The target was the VCBS repeat-containing protein from Niabella.

Target sequence: MKTFSLFMAIACFHFSAAQPQKLPDYFKTEVPRGWVCDALITGDLNKDQQPDAVLVIRNTSAGNFKLHDGLGQDTLDLNPRRLLIYFREGRGYRKILSTDQFLPSVNSAVNPCLADPFAEGSIGIERGLLKMGFHYWLSCGSYEVTDWDYTFRFQQGRFELIGLDVSSLHRASGEMSATSYNFMTGKKQEISGGNEFFPEKDHPGERWSVIKKRPLLNLAVMTDHTVKNRDW

Starting nanobody sequence: QGQLVESGGGLVQPGGSLRLSCADAGSISSAYWLGWYRQAPGKERELVARIWSGGMIDYADFVKGRFTISRDNAKSTLYLQMNSLKPEDTAMYYCAKSLNLVAFGGDRYWGQGTRVTVSA

Folding the sequences together gives this model.
Amino acid sequence: MKTFSLFMAIACFHFSAAQPQKLPDYFKTEVPRGWVCDALITGDLNKDQQPDAVLVIRNTSAGNFKLHDGLGQDTLDLNPRRLLIYFREGRGYRKILSTDQFLPSVNSAVNPCLADPFAEGSIGIERGLLKMGFHYWLSCGSYEVTDWDYTFRFQQGRFELIGLDVSSLHRASGEMSATSYNFMTGKKQEISGGNEFFPEKDHPGERWSVIKKRPLLNLAVMTDHTVKNRDW
Amino acid sequence: QGQLVESGGGLVQPGGSLRLSCADAGSISSAYWLGWYRQAPGKERELVARIWSGGMIDYADFVKGRFTISRDNAKSTLYLQMNSLKPEDTAMYYCAKSLNLVAFGGDRYWGQGTRVTVSA
């Protein structure tokens, strides 16, 4: 299951095979003045065999840059990122999602040593699923590196969180762990006891458990805190 | 698979420099991270430097600015520029790639190593 890697093409240049009308020209008007495009991804999200679009834009307001006197970066870019999703309809697109609450900013005021989790992460459409990964890497204060990989499916008229994969690597000790949540089956898999310095160790320890039954989370109202510290 | 091949090791005097190369017969552009590790006789393998797919770089504390990791995707090659070498840098140096943050089982690939000896 963990052999699936997200491709690095996270820019306004798309790696999907979709061939709609001139995507960059259409989406130029969808990027407001004062915003820049961080990513444009195409692929079929609603099973109509037409390529849909996912656009990530970032505000550039000078008022959201904060000077920082301490460890980490000297200037923190706290501008919001906006996630936009469009379904292809005929020769045009219909906007079906716009949220400023889910994607991380370039920097964090709470943790100035944190690198940009989106830029170091991934976004893609695979087999009709929207996948977004955030890479949490700190330049100071911790050796833990974690990935939070979200899988969304369009169903019930919204993008619902159907899977979550959390991976951890301790850079100093080499300790590795992973947790996989399948919200469709209600099962959680935990794997621990691996060590990157001793690669001969295979599948060190595996534990299965049941996820507390809850309605699937809706991307449109999720924030950067919705799944963190959640009791599953 | 063992598709990674290291080269550039050798004998060098303290204070000297070496450039290690790691060629991947496949492609390094799909790797989630690429790294250099070392193992001195009688010691555990340890990370030297790692470059993530997004360009972030980790160095072990003992590097202290002496080594530089870099990659050339067109040549499918990972590099380690090693300057100001010390006798304690004597080790077998391995390159590795992984397709995921963590790898259980067969998702991590290692080279066979290149030896670096730093002696007065």
């Amino acid at each position: 299951m963990k052999t699936f890697s997200l491709f690095m093409a996270i820019a306004c240049f798309h790696f999907s095979a979709a061939q709609p009308q001139k995507l960059p020209d259409y989406f130029k008007t969808e990027v407001p003045r004062g915003w820049v495009c961080d990513a444009l991804i195409t692929g079929d999200l609603n099973k109509d065999q037409q390529p849909d679009a996912v656009l990530v834009i970032r505000n550039t307001s000078a008022g959201n840059f904060k000077l920082h006197d301490g460890l980490g970066q000297d200037t923190l870019d706290l501008n919001p990122r906006r996630l936009l999703i469009y379904f292809r309809e005929g020769r045009g697109y219909r906007k079906i999602l716009s949220t400023d609450q889910f994607l991380p900013s370039v920097n964090s005021a709470v943790n100035p040593c944190l690198a940009d989790p989106f830029a170091e992460g991934s976004i893609g459409i695979e087999r009709g699923l929207l996948k977004m990964g955030f890479h949490y890497w700190l330049s100071c204060g911790s050796y833990e590196v974690t990935d939070w990989d979200y899988t969304f499916r369009f169903q019930q008229g919204r993008f619902e969180l159907i899977g979550l994969d959390v991976s951890s690597l301790h850079r100093a000790s080499g300790e590795m762990s992973a947790t996989s949540y399948n919200f469709m089956t209600g099962k959680k898999q935990e794997i621990s006891g691996g060590n990157e310095f001793f690669p001969e160790k295979d599948h060190p320890g595996e534990r299965w458990s049941v996820i507390k039954k809850r309605p699937l989370l809706n991307l449109a109202v999720m924030t950067d805190h919705t799944v963190k510290n959640r009791d599953w | 698979q063992g598709q990674l091949v290291e080269s550039g090791g050798g004998l060098v005097q303290p204070g000297g420099s070496l450039r290690l190369s790691c060629a991947d017969a496949g492609s390094i552009s799909s790797a989630y991270w690429l790294g250099w590790y070392r193992q001195a006789p009688g010691k555990e393998r340890e990370l030297v430097a790692r470059i993530w797919s997004g360009g972030m770089i980790d160095y072990a504390d003992f590097v202290k600015g002496r080594f530089t990791i870099s990659r050339d995707n067109a040549k499918s090659t990972l590099y380690l520029q090693m300057n100001s070498l010390k006798p304690e840098d004597t080790a077998m140096y391995y390159c590795a790639k992984s397709l995921n943050l963590v790898a259980f089982g067969g998702d991590r690939y290692w080279g066979q190593g290149t030896r670096v000896t730093v002696s007065a």

Every complex described here was modeled, and every binding outcome was predicted from those models rather than measured.

## Variant 1: Trp52Phe

Trp52, in the binder's CDR2, rested against target His135, Trp137 and Val145. Replacing it with phenylalanine brought a predicted loss, so the starting sequence remained the working design. The variant could not be placed reliably on the target. The smaller ring may have covered this patch less well in the starting background, but no contacts were available to confirm that.

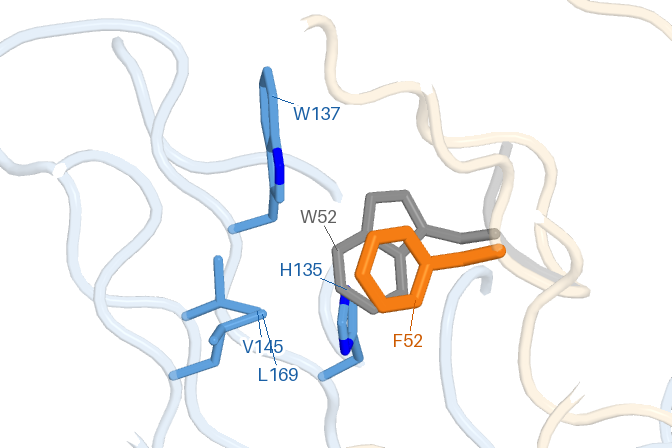
Trp52Phe is shown with the old side chain in gray, the new one in orange, and target His135, Trp137, Val145 and Leu169 in blue. Each close-up shows one of several predicted models, with close polar atoms joined by dashes; the text counts only contacts that most of the models share.

## Variant 2: Arg50Leu/Phe104Lys

Arg50 in CDR2 formed a salt bridge with target Glu196, while Phe104 in CDR3 lay against target Met176, Ser177, Ile191 and Pro204. The double change was far inferior by the score and was dropped. No dependable binding position emerged. Removing a charge pair and putting a charge on a largely nonpolar patch were both plausible causes.

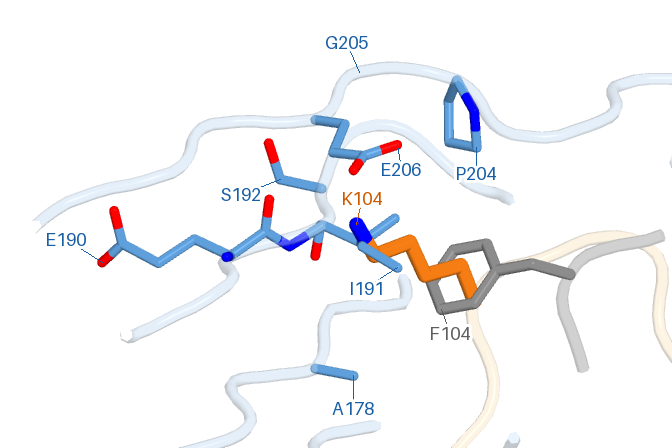
Phe104Lys is overlaid on the earlier design's pose, near target Ala178, Glu190, Ile191 and Pro204.

## Variant 3: Ile57Asn

Ile57 in CDR2 only grazed target Trp137. With asparagine there, the prediction was essentially unchanged, and isoleucine stayed. The new residue was just as peripheral, although binder Phe104 picked up a contact with target Gly194. Position 57 probably contributed too little for its polarity to matter.

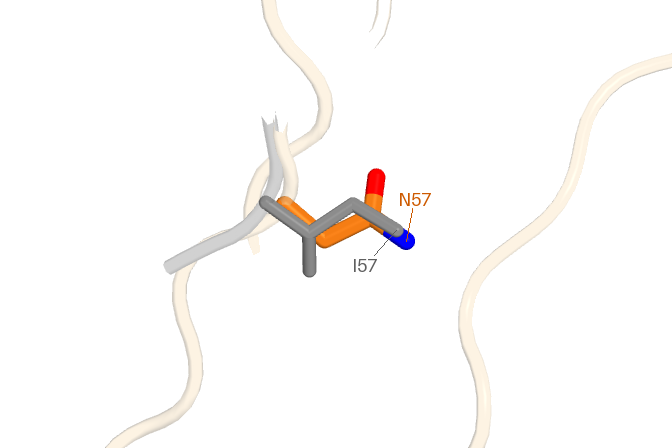
Ile57Asn is shown with no target residue near enough to be drawn.

## Variant 4: Asp107Gly

Asp107 in CDR3 had no lasting contact with the target. Removing its side chain made no real difference to the score, and the change was not kept. Glycine was equally uninvolved. Elsewhere, binder Phe104 reached target Ala178 and binder Trp110 left target Pro199, shifts that may have offset each other.

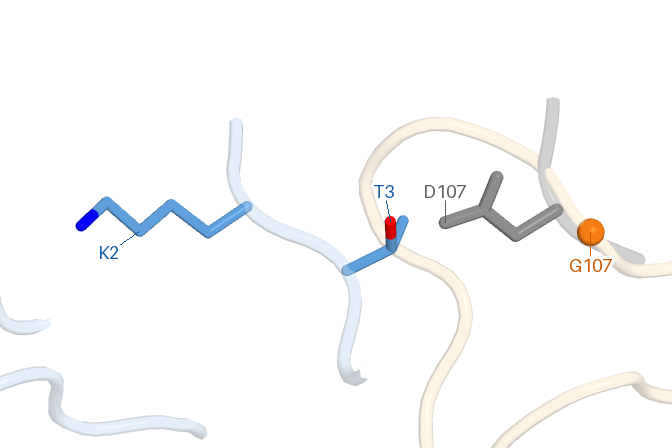
Asp107Gly appears with target Lys2 and Thr3.

## Variant 5: Tyr32Arg

Tyr32 in CDR1 hydrogen-bonded to target His135 and Asp147 and also leaned on the latter. Arginine produced a predicted gain, and this variant became the working design. Arg32 formed a salt bridge with target Asp147, lay against His135 while keeping that hydrogen bond, and added another to the backbone of target Glu120. A long, positive side chain likely suited this acidic spot better than a neutral phenol did.

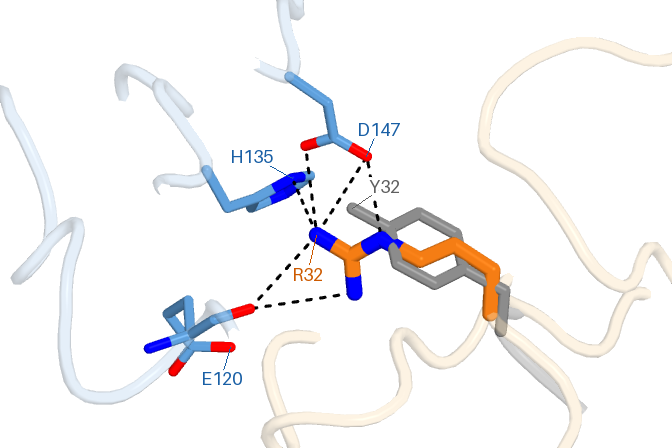
Tyr32Arg is seen beside target Glu120, His135 and Asp147.

## Variant 6: Met56Tyr/Arg108Asn

In the working design, Met56 in CDR2 touched target Ala115, Glu120 and Trp137, and Arg108 in CDR3 paired with target Asp202. Changing both led to a large predicted loss, and neither change was retained. The modeled complex was too uncertain to read. A rigid ring may have fitted poorly where flexible methionine had been, or the charge at 108 may have been missed.

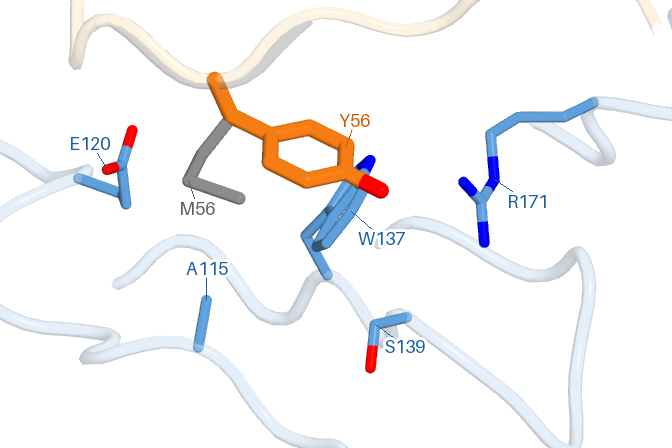
Met56Tyr is superimposed on the earlier design's pose, among target Ala115, Glu120, Trp137, Ser139 and Arg171.

## Variant 7: Asp58Trp/Arg108Pro

Asp58 in CDR2 sat against target Trp137, hydrogen-bonded to it and formed a salt bridge with target Arg171. Binder Arg108 had its own bridge to target Asp202. By the score, this variant was far inferior, and it was discarded. It found no convincing position on the target. Both charged side chains were gone, and proline might also have strained CDR3, so neither change could be singled out.

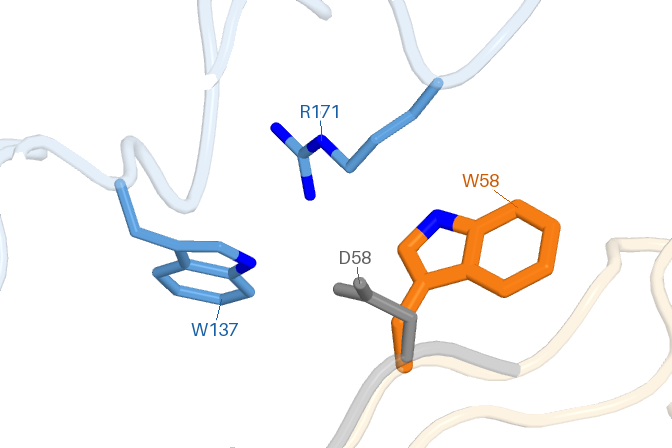
Asp58Trp is laid over the earlier design's pose, next to target Trp137 and Arg171.

## Variant 8: Arg108Lys

Binder Arg108, the partner of target Asp202, was next changed alone to lysine. The score held about level, and arginine stayed. Lys108 turned to target Glu196, making a salt bridge and a hydrogen bond to its backbone. With acidic residues on offer nearby, either positive side chain seemed able to find a partner.

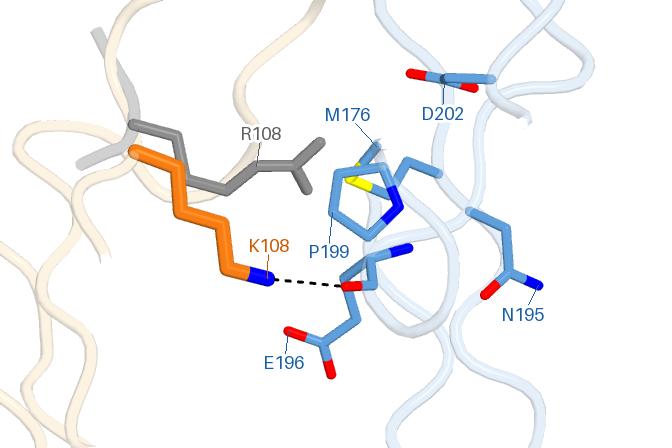
Arg108Lys is shown near target Asn195, Glu196, Pro199 and Asp202.

## Variant 9: Leu101Ser

Leu101 in CDR3 lay across two target strands, touching Val145, Thr146 and Asp147 on one and Ser167, Ser168 and Leu169 on the other. Serine was neutral in the prediction and was not adopted. It traded that packing for a hydrogen bond to target Asp147. Binder Leu47, Trp52 and Asp58 also gained packing with target Phe197, Leu169 and Arg171, respectively. Together, these additions may have compensated for the lost hydrophobic surface.

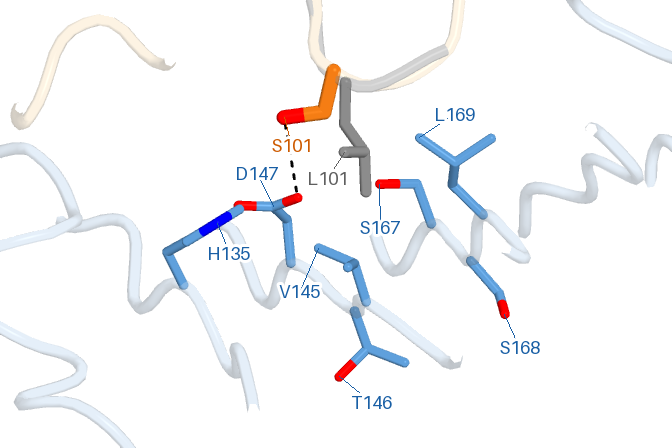
Leu101Ser appears with target Val145, Asp147, Ser167, Leu169 and their neighbors.

## Variant 10: Met56Asn

Binder Met56, which contacted target Ala115, Glu120 and Trp137, became asparagine. Neither a gain nor a loss was predicted, so methionine remained. Asn56 stayed against target Trp137 and hydrogen-bonded to target Glu120, while binder Leu47 and Trp52 reached target Phe197 and Leu169, respectively. A polar contact apparently could stand in for some of methionine's packing.

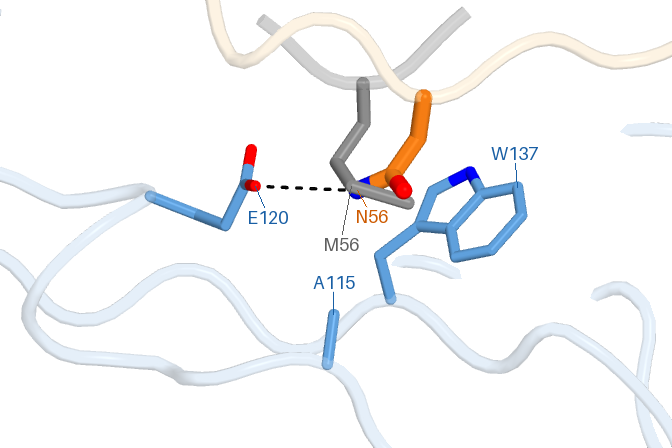
Met56Asn is drawn alongside target Ala115, Glu120 and Trp137.

## Variant 11: Trp52Leu

Binder Trp52 still covered target His135, Trp137 and Val145. Leucine in its place was inferior by the score and was set aside. Of those partners, Leu52 kept only His135, and binder Asp58 lost its hydrogen bond to target Trp137. Framework contacts shifted too, with binder Glu44 moving from target Phe198 to Lys201. In this background, the interface seemed to depend on tryptophan's broad ring.

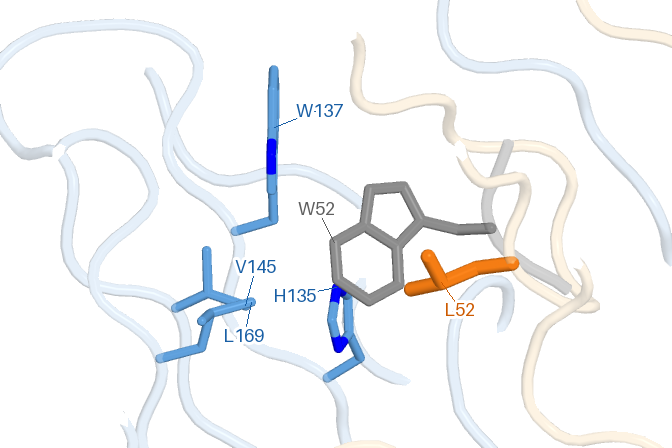
Trp52Leu is shown facing target His135, Trp137, Val145 and Leu169.

## Variant 12: Trp52Phe/Ala103Ser

This variant altered binder Trp52, on target His135, Trp137 and Val145, together with Ala103 in CDR3, which only brushed target Met176. The result was a predicted gain, and both changes entered the working design.

Phe52 kept target His135 and Trp137, while Ser103 hydrogen-bonded to target Glu196 through both its backbone and its side chain. Framework Tyr37 moved its hydrogen bond to that glutamate's backbone. The new polar bonds may have outweighed the smaller ring. However, Ala103Ser was never tested alone, and Trp52Phe had been tested alone only before Arg32 was present, so credit could not be assigned to either.

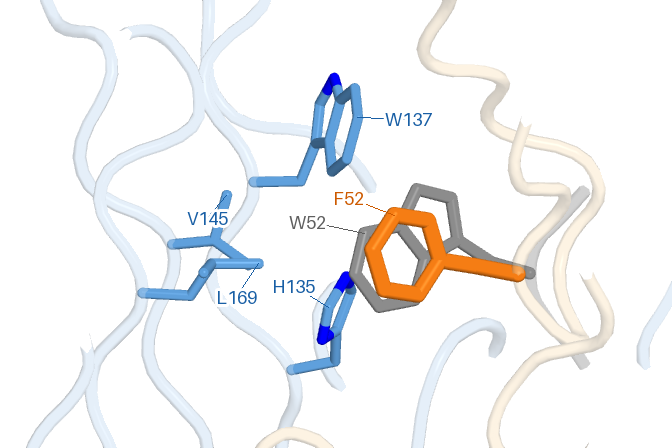
The Trp52Phe change of this pair is shown with target His135, Trp137, Val145 and Leu169.

## Variant 13: Trp33Arg

Trp33 in CDR1 made only glancing contact with target Glu196. Arginine proved superior by the score and was carried forward. Arg33 lay along that glutamate and formed a salt bridge with it, and binder Tyr37 regained its hydrogen bond to the same side chain. Binder Arg32 left target His135 but added a salt bridge to target Asp149. The likely benefit was that a bulky, little-used ring gave way to a charge that complemented the target.

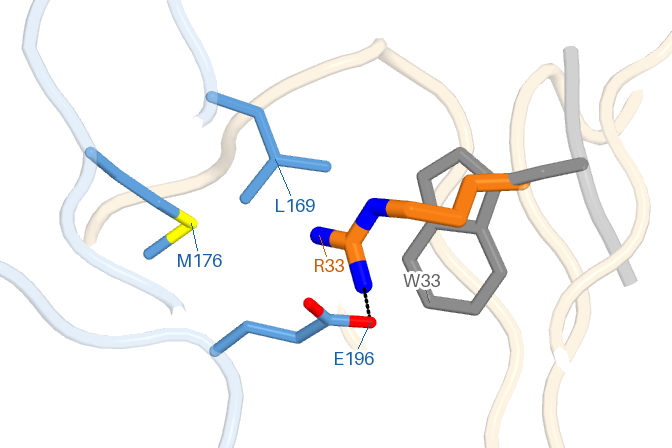
Trp33Arg is pictured with target Leu169, Met176 and Glu196.

## Variant 14: Val102Gln

Val102 in CDR3 nestled against target Ser167 and Met176. A predicted loss followed its change to glutamine, so valine stayed. Gln102 hydrogen-bonded to target Ser167 and touched Ala178, but no longer met Met176. Binder Asp58 also lost its hydrogen bond to target Trp137. The new bond probably did not repay the cost of placing a polar amide where a compact, nonpolar group had fitted.

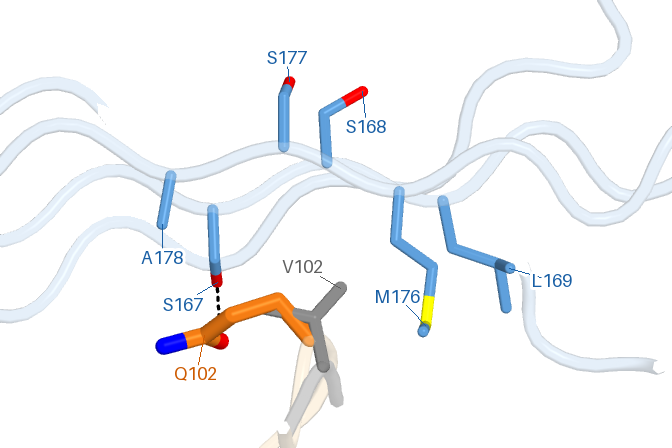
Val102Gln is seen near target Ser167, Leu169, Met176 and Ala178.

## Variant 15: Phe52Leu

In the working design, binder Phe52 touched target His135, Trp137, Val145 and Leu169. Leucine scored about the same and was not taken up. It kept target His135 and Val145. Binder Ser53 gained contact with that histidine, while binder Asp58 lost its hydrogen bond to target Trp137. Leucine had earlier been inferior to tryptophan, so the intervening changes may have made the interface less reliant on position 52.

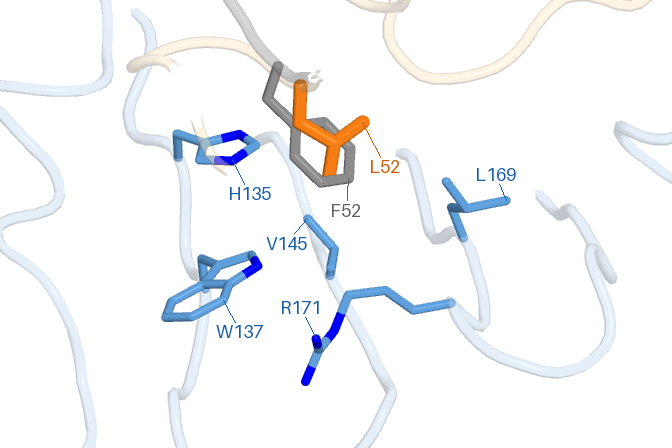
Phe52Leu appears among target His135, Trp137, Val145, Leu169 and Arg171.

## Variant 16: Ser103Ile

With Arg33 present, binder Ser103 no longer showed its bonds to target Glu196 and merely skimmed target Met176 and Asp202. Isoleucine was inferior by the score, and serine was retained. Ile103 settled against target Met176, but binder Val102 lost that same contact and binder Phe104 lost target Ser177. The larger, branched side chain may have made room for itself at its neighbors' expense.

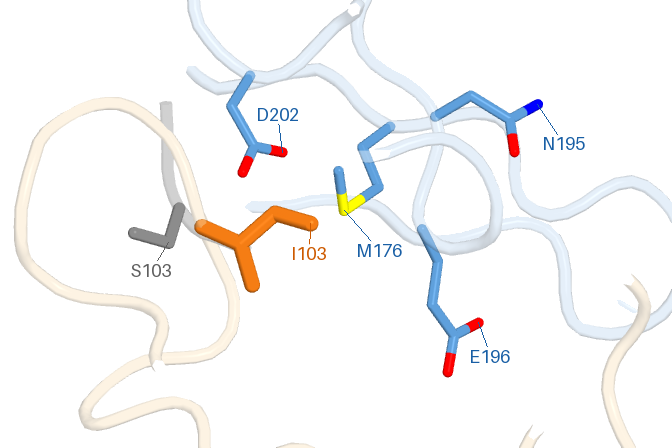
Ser103Ile is shown beside target Met176, Asn195, Glu196 and Asp202.

## Variant 17: Leu101Gly/Phe104Trp

Binder Leu101 spanned the target strands carrying Val145 and Leu169, while binder Phe104 contacted target Met176, Ser177, Ala178, Ile191, Gly194 and Pro204. Together the changes gave a predicted loss and were not kept. Gly101 scarcely reached target Ser167, and Trp104 held phenylalanine's partners except Ala178. Since serine had been tolerated at 101, lost leucine packing alone was an incomplete explanation. Glycine's flexibility, its lack of a hydroxyl, or the larger ring at 104 could each have contributed.

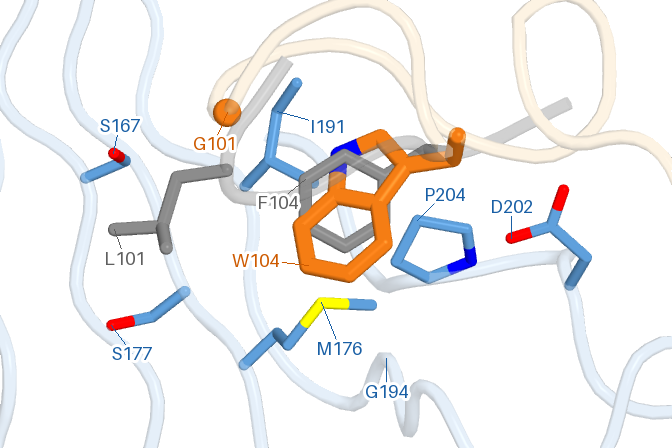
Leu101Gly/Phe104Trp is drawn with target Ser167, Met176, Ser177, Ile191, Gly194 and Pro204.

## The final design and the target's preferences

The best design overall was variant 13, carrying Tyr32Arg/Trp33Arg/Trp52Phe/Ala103Ser. It showed a large predicted gain over the starting nanobody, and its interface was modeled with confidence.

Final sequence: QGQLVESGGGLVQPGGSLRLSCADAGSISSARRLGWYRQAPGKERELVARIFSGGMIDYADFVKGRFTISRDNAKSTLYLQMNSLKPEDTAMYYCAKSLNLVSFGGDRYWGQGTRVTVSA

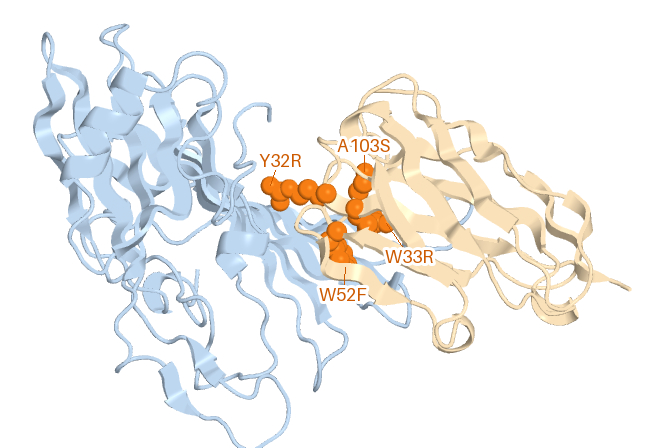
The final complex is shown with the target in pale blue, the binder in pale orange and the side chains that differ from the start as orange spheres.

The predictions most clearly favored positive charge facing the target's acidic residues: binder Arg32 for target Asp147 and Asp149, and binder Arg33 for target Glu196. Binder Arg50 and Tyr37 also engaged that glutamate, and either arginine or lysine served at 108. Binder Asp58 supplied the opposite charge for target Arg171.

Around these charge pairs, the favored design placed compact, nonpolar Val102 and aromatic Phe104 on the target patch around Met176. Phenylalanine at 52, facing target His135 and Trp137, was favored when introduced with a small serine at 103. Polar replacements that found a hydrogen bond were tolerated at binder positions 56 and 101.

The predictions argued against glutamine at 102, isoleucine at 103, and shrinking Trp52 without supporting changes. The largest predicted losses all came from double changes that removed a salt-bridging residue at 50, 58 or 108, which favored preserving those charges even though their individual roles were not isolated.